Mutating a minibinder against a PaaI family thioesterase

An extended stretch of protein chain flanked by loops poses a mixed chemical problem: its exposed backbone needs hydrogen-bond partners, while its hydrophobic side chains must be covered without stranding nearby charges. The site studied here, on a PaaI family thioesterase from an Alphaproteobacteria bacterium, was of this kind. Every structure and binding outcome below was computed, not measured.

Target sequence: MSTFDLTTPVGFNKLVGFRLVEWEVGKASAELNMTGDHLNGLGIAHGGVLLAGLDYVLGMSGCYRAPPEGRRLCMTITLTSNFISPLKGPLLRANARVTGGGKTIFFAEGEIVDGDNKLIASATGSFRRLKDNPAT

Starting binder, 78 residues: QKIRILVSRALFAGKTPEQIAAELKKAEDPAKAEKFLTWLLRNAMSEEVKSALRALQESGSPLEVNRLPDGRIEIVEN

Structure prediction before any mutation:
Amino acid sequence: MSTFDLTTPVGFNKLVGFRLVEWEVGKASAELNMTGDHLNGLGIAHGGVLLAGLDYVLGMSGCYRAPPEGRRLCMTITLTSNFISPLKGPLLRANARVTGGGKTIFFAEGEIVDGDNKLIASATGSFRRLKDNPAT
Amino acid sequence: QKIRILVSRALFAGKTPEQIAAELKKAEDPAKAEKFLTWLLRNAMSEEVKSALRALQESGSPLEVNRLPDGRIEIVEN
């Protein structure tokens, strides 16, 4: 029996280890169980890992479509973040929601929290949806 | 070799347990399975998963859909 996971990310998001946990119209959330490879020299989450999580969920938040449609693809235009508190892990939770826009350009906001829902980082961003993904 | 697809509950976020059960029951109905598999294909992220879903569509094999203890949904070629 060959087993496949539909929502396993590809490329860089797979390399980092993100897992999509919520995804609906205008919202996305992902989790990461951090390892030592995600830490900086101080033993806290690397700022690049926080940015990768925020980029992933803010981008995904504008890309869900209910059945029978399928997801849109998008590209990041801007991403601006504040690193508010250190994150030791192991849980990183990223949450995002669409705040505005139209069919082509959307705006989103979101945050990273730890396992106790402590605010770690926040972001806003803008994204461009690409032409519809072919069904195949 | 039989194909098994795991689906995060994230794809069904915002649906009640009854709505999820109704969607899963559609996948086991051969007349409705084609639309369900097409929607999964449109959400698939890797070419590997896309190829597996296309193989399920082409085979026309009956599907069994189960909820796993960890919250994921399992779709198995019968």

In the starting model, the binder's first strand paired with the backbone of target Ser2, Phe4 and Leu6. The following loop met target Trp23, the second helix lay along the target loop from Tyr64 to Arg71, and the third helix covered target Phe4. Each variant was made by mutating the running best binder and was compared with it.

L6N+V49I changed binder Leu6, which touched target Thr3 and paired with the target backbone, and third-helix Val49, which rested on target Phe4 and Leu6. The variant was predicted to bind more weakly and was dropped. No reliable pose emerged. Asparagine's low preference for strands may have contributed, though neither mutation was tested alone.

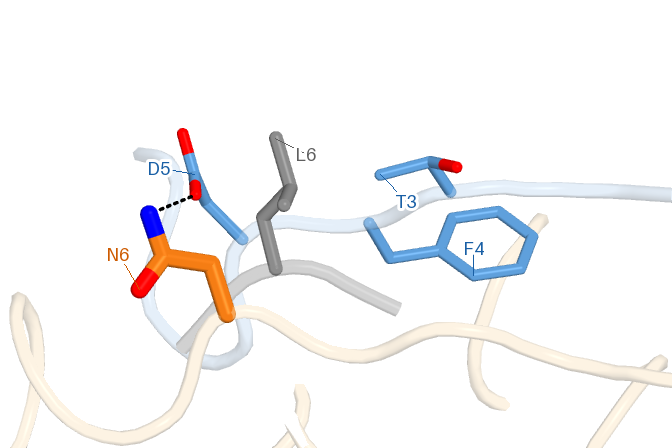
L6N beside target Thr3, Phe4 and Asp5, with the old side chain gray, the new one orange and target residues blue. Only one of the repeated predictions is pictured each time, with dashes for its possible hydrogen bonds; the text follows the consensus of the predictions, so the two can differ.

M45E replaced a loop methionine that lay against target Thr7 and Trp23. Predicted binding was about the same, so the starting design stayed. Glu45 touched target Val10 and formed a salt bridge with target Arg71, while binder Ala44 lost its hydrogen bond to that arginine and binder Val49 left target Phe4. The gains and losses may have cancelled.

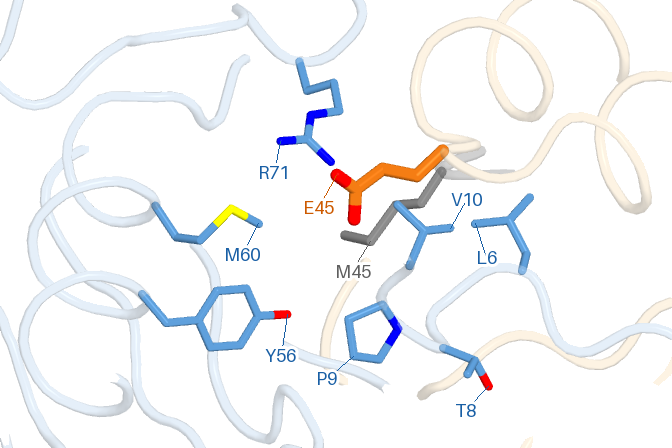
M45E with target Thr8, Val10, Met60 and Arg71.

S8D+A44P altered two loop residues: Ser8 grazed target Thr7 and Leu20, and the Ala44 backbone hydrogen-bonded to target Arg71. The pair was computed to be unfavorable and was not kept. The binder could not be placed with confidence. Proline may have strained its loop, or aspartate may have sat poorly near target Glu22.

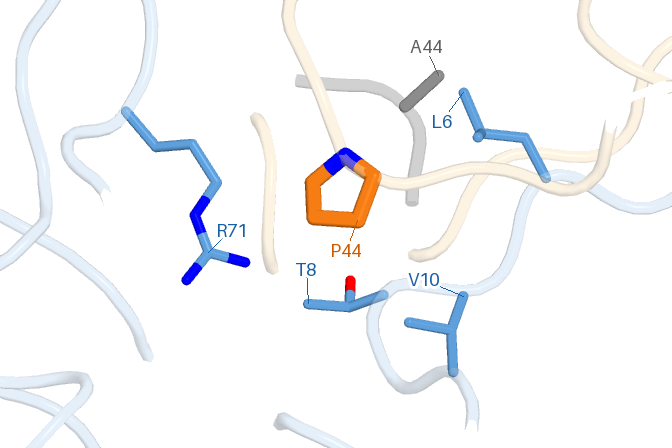
A44P with target Leu6, Thr8, Val10 and Arg71.

In A13E+R42F, the original loop alanine only brushed target Trp23 and Glu24, while second-helix Arg42 touched target Gly70 and bonded to the backbone of target Pro68. Much weaker binding was predicted, and the starting design remained. There was no trustworthy pose to inspect, but phenylalanine cannot donate arginine's hydrogen bond, and the new glutamate might have repelled target Glu24.

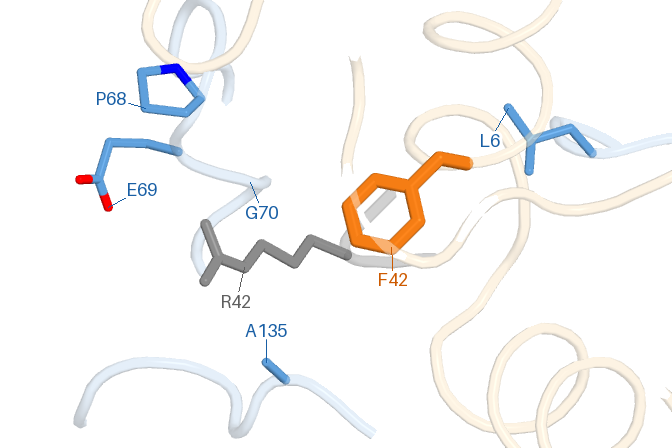
R42F laid onto the earlier design's pose, near target Pro68, Glu69 and Gly70.

A10S+N43Q changed loop Ala10, which contacted target Leu20, Val21 and Glu22 and paired with the backbone of target Trp23, and second-helix Asn43, which bonded to the backbone of target Arg71. This variant was predicted to bind far more tightly and became the running best. Ser10 touched target Glu22 and hydrogen-bonded to the target Trp23 backbone. Gln43 reached the backbone of target Glu69 while its own backbone bonded to target Arg71. Elsewhere, binder Ser8 gained a hydrogen bond to target Val21, and binder Ile5 and Leu11 settled against target Leu6 and Tyr64, respectively. Better matching of exposed target backbone probably helped, although the credit could not be divided between the mutations.

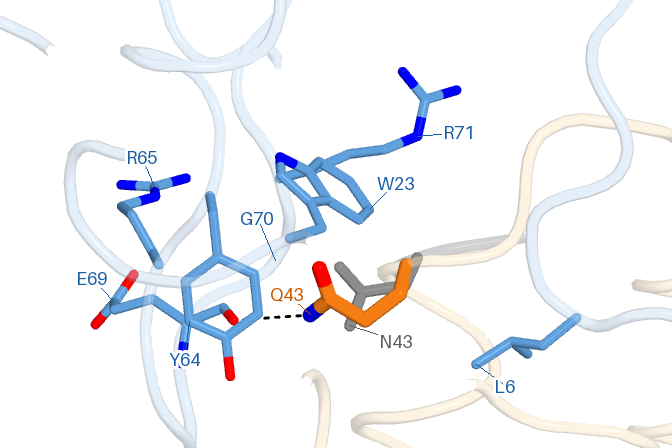
N43Q with target Tyr64, Arg65, Glu69 and Arg71.

A52G removed a third-helix methyl group that sat against target Phe4. It was expected to hurt greatly and was rejected. Gly52 scarcely reached the ring, and binder Ile5 lost contact with target Leu6. The methyl probably completed the hydrophobic cover over the ring, and glycine may also have loosened the helix.

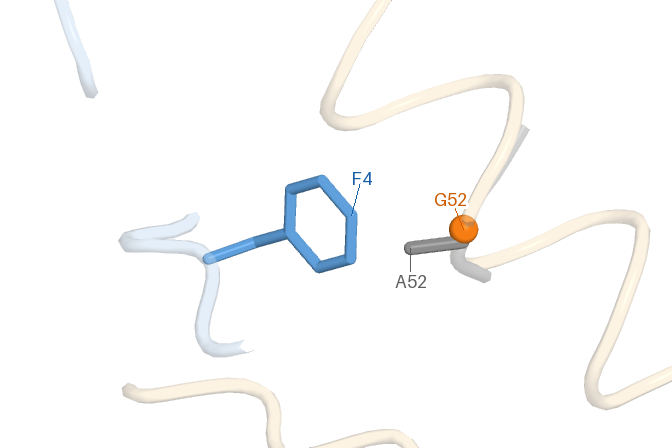
A52G beside target Phe4.

M45Y+A52M changed the same alanine along with Met45, which now contacted target Thr7, Trp23, Met60 and Arg71. The combination was computed to be unfavorable and was set aside. Met52 still touched target Phe4, and Tyr45 added target Leu73 and a hydrogen bond to the target Arg72 backbone. However, binder Ser10 left target Glu22, and binder Gln43 lost its bond to target Arg71. The added bulk may have displaced these neighbors.

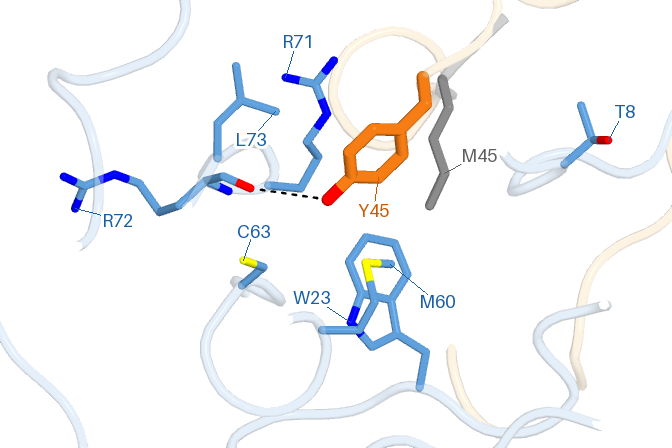
M45Y among target Trp23, Met60, Arg71, Arg72 and Leu73.

I3F+A44E+M45L replaced first-strand Ile3, which lay on target Phe4, Ala44, whose backbone bonded to target Arg71, and Met45, with the contacts just described. The variant was predicted to bind far more weakly and was discarded. Its placement was uncertain, so contacts could not explain the loss; crowding around target Phe4 was one possibility.

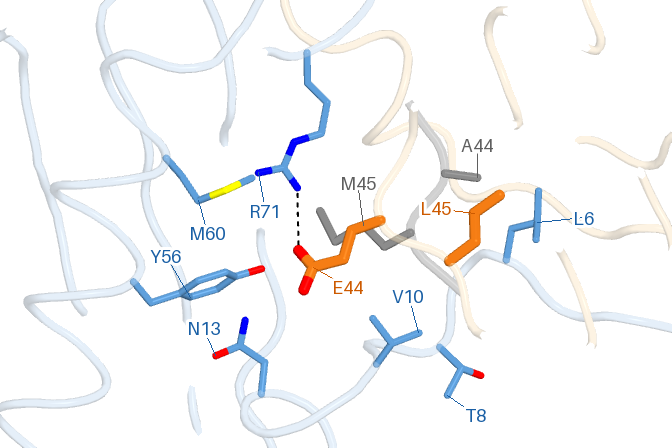
M45L and A44E with target Thr8, Val10, Met60 and Arg71.

I5Y+A44W put aromatic rings at first-strand Ile5, which touched target Phe4 and Leu6, and at Ala44, beside target Arg71. These mutations were expected to hurt severely and were not carried forward. No dependable complex was obtained. Either ring may have been too large for the space available.

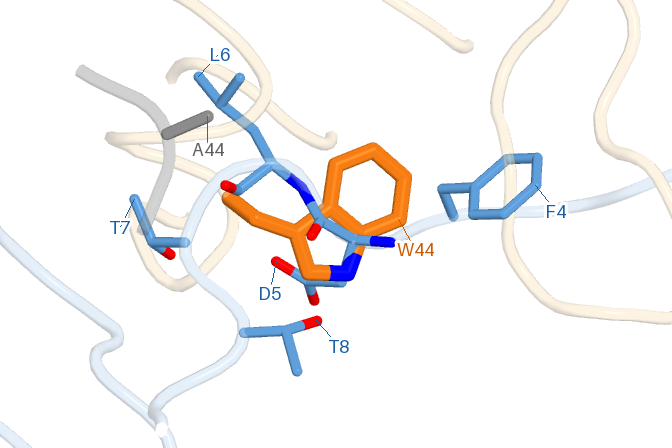
A44W laid onto the earlier design's pose, along target Phe4 through Thr8.

V7T+L40P changed first-strand Val7 and second-helix Leu40, both of which leaned on target Leu6. The result was computed to be strongly unfavorable, leaving the running best unchanged. The pose was unresolved. Proline plausibly disrupted the helix, and threonine would have brought a hydroxyl into a hydrophobic contact.

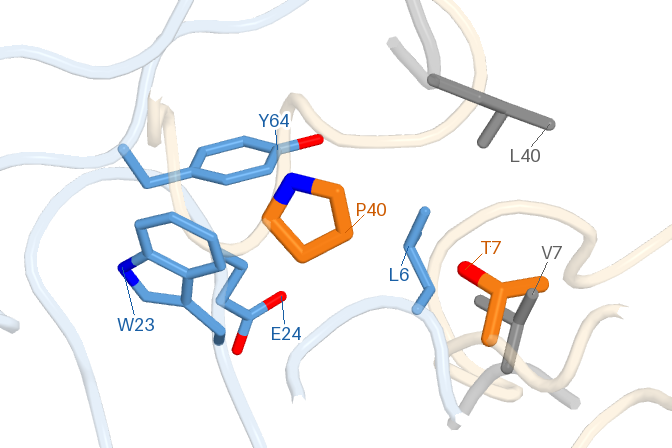
L40P and V7T laid onto the earlier design's pose, near target Leu6, Trp23 and Tyr64.

L6Q+E48Q+R72Q placed glutamine at binder Leu6, in the paired strand beside target Thr3, at third-helix Glu48, against target Phe4, and at third-strand Arg72, just within reach of target Asp5. Predicted binding was much weaker, and the variant was dropped. Without a credible pose, the loss could not be traced to any one position.

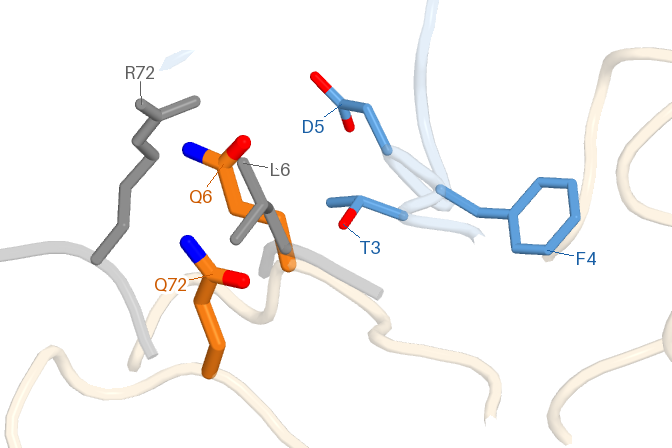
L6Q and R72Q with target Thr3, Phe4 and Asp5.

R72I changed only the binder arginine that skimmed target Asp5. It was expected to make little difference and was not adopted. Ile72 made no consistent contact with the target, suggesting that the arginine had contributed little in this design.

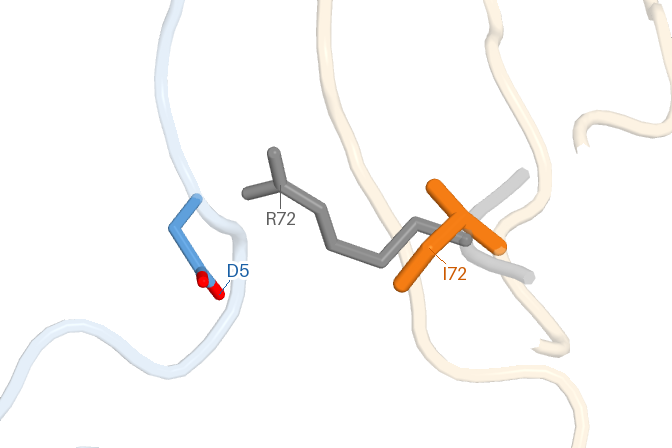
R72I near target Asp5.

M45E was then made in the design carrying A10S+N43Q, where Met45 touched target Thr7, Trp23, Met60 and Arg71. It was predicted to bind more tightly and became the running best. Glu45 again met target Val10 and formed a salt bridge with target Arg71. Binder Ala44 lost its bond to that arginine, but the like charge of binder Lys50 was no longer close to it, both as before. This time binder Leu11 also gained a backbone hydrogen bond with target Trp23, and binder Val49 stayed on target Phe4. Those differences may explain why a previously neutral mutation now helped.

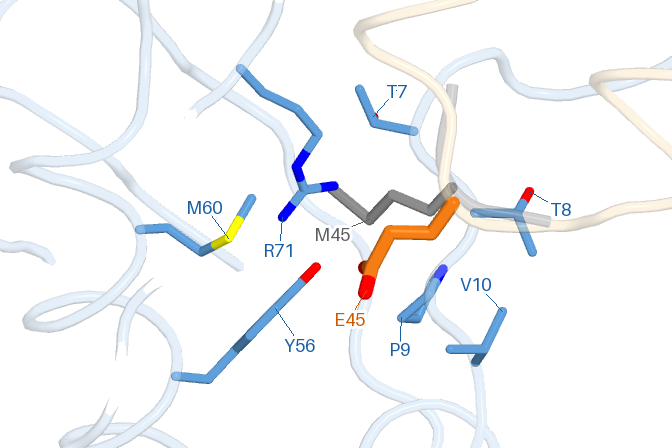
M45E with target Thr7, Val10, Met60 and Arg71.

L6R+S8P+R67Q changed binder Leu6, beside target Thr3, Ser8, which bonded to the backbone of target Val21, and second-strand Arg67, which had no lasting target contact. The set was computed to be favorable, and all three were carried forward. Arg6 preserved both the strand pairing and the contact with target Thr3. Pro8 nestled against target Thr7 and Val21, Gln67 stayed off the interface, and binder Ser10 shifted from target Glu22 to Glu24. Proline may have stiffened the loop, and arginine may have suited the nearby target Asp5, but neither effect was isolated.

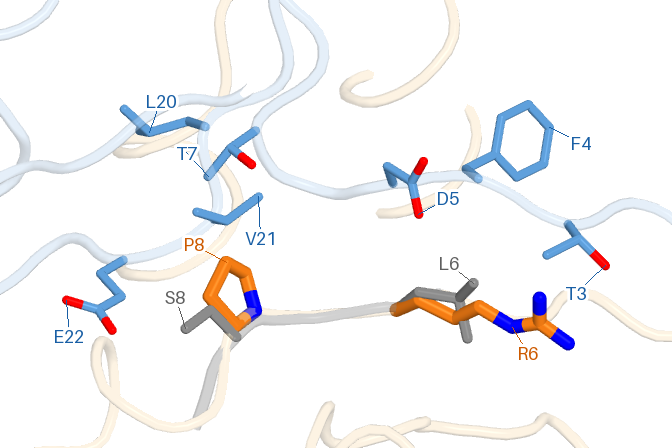
L6R and S8P with target Thr3, Asp5, Thr7 and Val21.

R6M+W39Y+R42Y replaced binder Arg6, next to target Thr3, and two second-helix residues. Trp39 spread across target Tyr64 and Ala66 through Glu69, bonding to the backbone of target Arg65 and Glu69, while Arg42 touched target Gly70. The variant was predicted to bind far more weakly and was rejected. Met6 kept the strand pairing, Tyr39 retained much of the loop contact but not the bond to target Glu69, and Tyr42 moved to target Ala135. Binder Leu11 also lost its backbone bond with target Trp23. A poorer fit to the target loop was plausible, though the contact changes were modest for so large a loss.

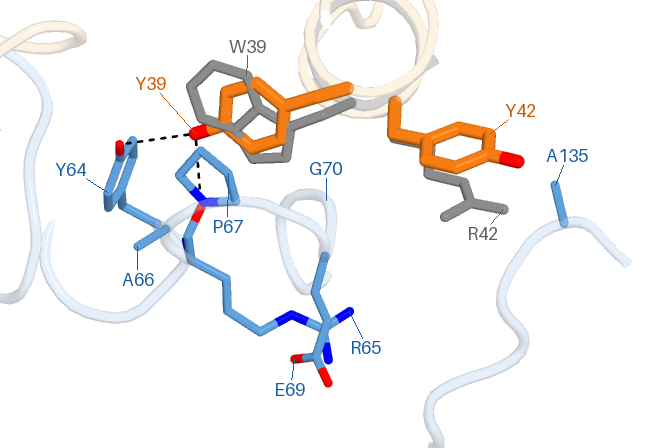
W39Y and R42Y with target Tyr64, Arg65, Glu69, Gly70 and Ala135.

L40M+E45H altered Leu40, against target Leu6, and Glu45, which touched target Val10 and paired with target Arg71. The pair was expected to hurt and was not kept. Met40 hardly reached target Leu6, and His45 lay against target Met60 and Arg71 without a salt bridge. The backbone bond between binder Leu11 and target Trp23 disappeared too. Looser packing and the missing charge pair could both have contributed.

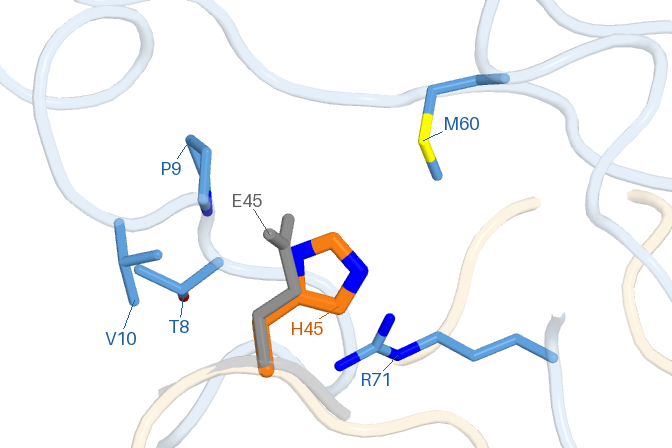
E45H with target Thr8, Val10, Met60 and Arg71.

V7M+L11I+R72K changed Val7, on target Leu6, loop Leu11, which touched and hydrogen-bonded to target Trp23 and Tyr64, and Arg72, by now in a salt bridge with target Asp5. Predicted binding was essentially unchanged, and the running best stood. Met7 still met target Leu6, Ile11 kept its hydrogen bonds but no longer packed against target Tyr64, and Lys72 only grazed target Asp5. These positions seemed to tolerate chemically similar replacements.

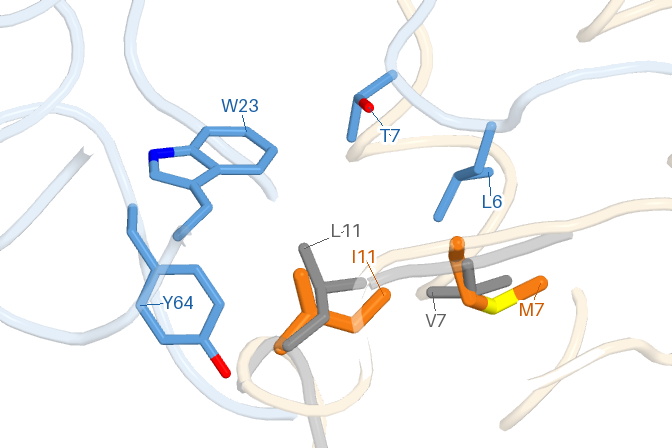
L11I and V7M with target Leu6, Thr7, Trp23 and Tyr64.

The best design overall carried L6R+S8P+A10S+N43Q+M45E+R67Q. It was predicted to bind far more tightly than the start, with a confidently modelled interface.

Final sequence: QKIRIRVPRSLFAGKTPEQIAAELKKAEDPAKAEKFLTWLLRQAESEEVKSALRALQESGSPLEVNQLPDGRIEIVEN

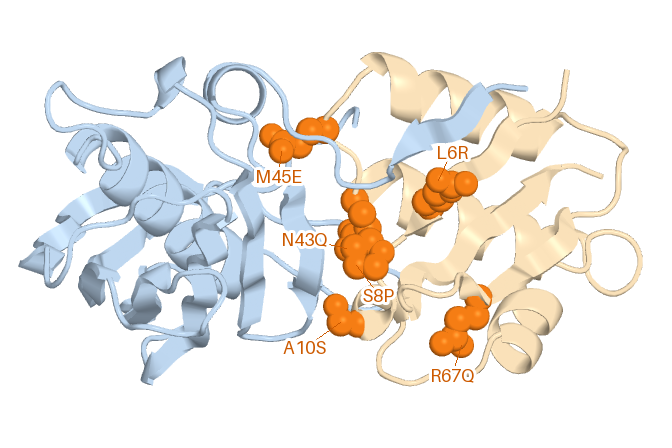
The whole final complex, with the target pale blue, the binder pale orange and side chains that differ from the start as orange spheres.

The predictions favored a binder whose first strand paired with target Ser2, Phe4 and Leu6, with aliphatic side chains at binder positions 3, 5, 7, 40, 49 and 52 covering target Phe4 and Leu6. The clearest single case was binder Ala52, where glycine was strongly disfavored. Along target Val21 to Glu24, the preferred binder loop had Pro8, a small hydrogen-bonding Ser10 and a branched hydrophobic residue at 11. The target loop from Tyr64 to Arg71 was best met by the broad ring of binder Trp39, the amide of Gln43 and the negative charge of Glu45, which helped only once Ser10 and Gln43 were present. Binder position 6 accommodated leucine or arginine, and position 72 appeared permissive.

The predictions disfavored variants with proline at binder position 40, aromatics at 3, 5 or 42, asparagine or glutamine at 6, tyrosine or histidine at 45, or proline, glutamate or tryptophan at 44. Each of these came with other mutations, so they are choices to treat with caution rather than individually established causes.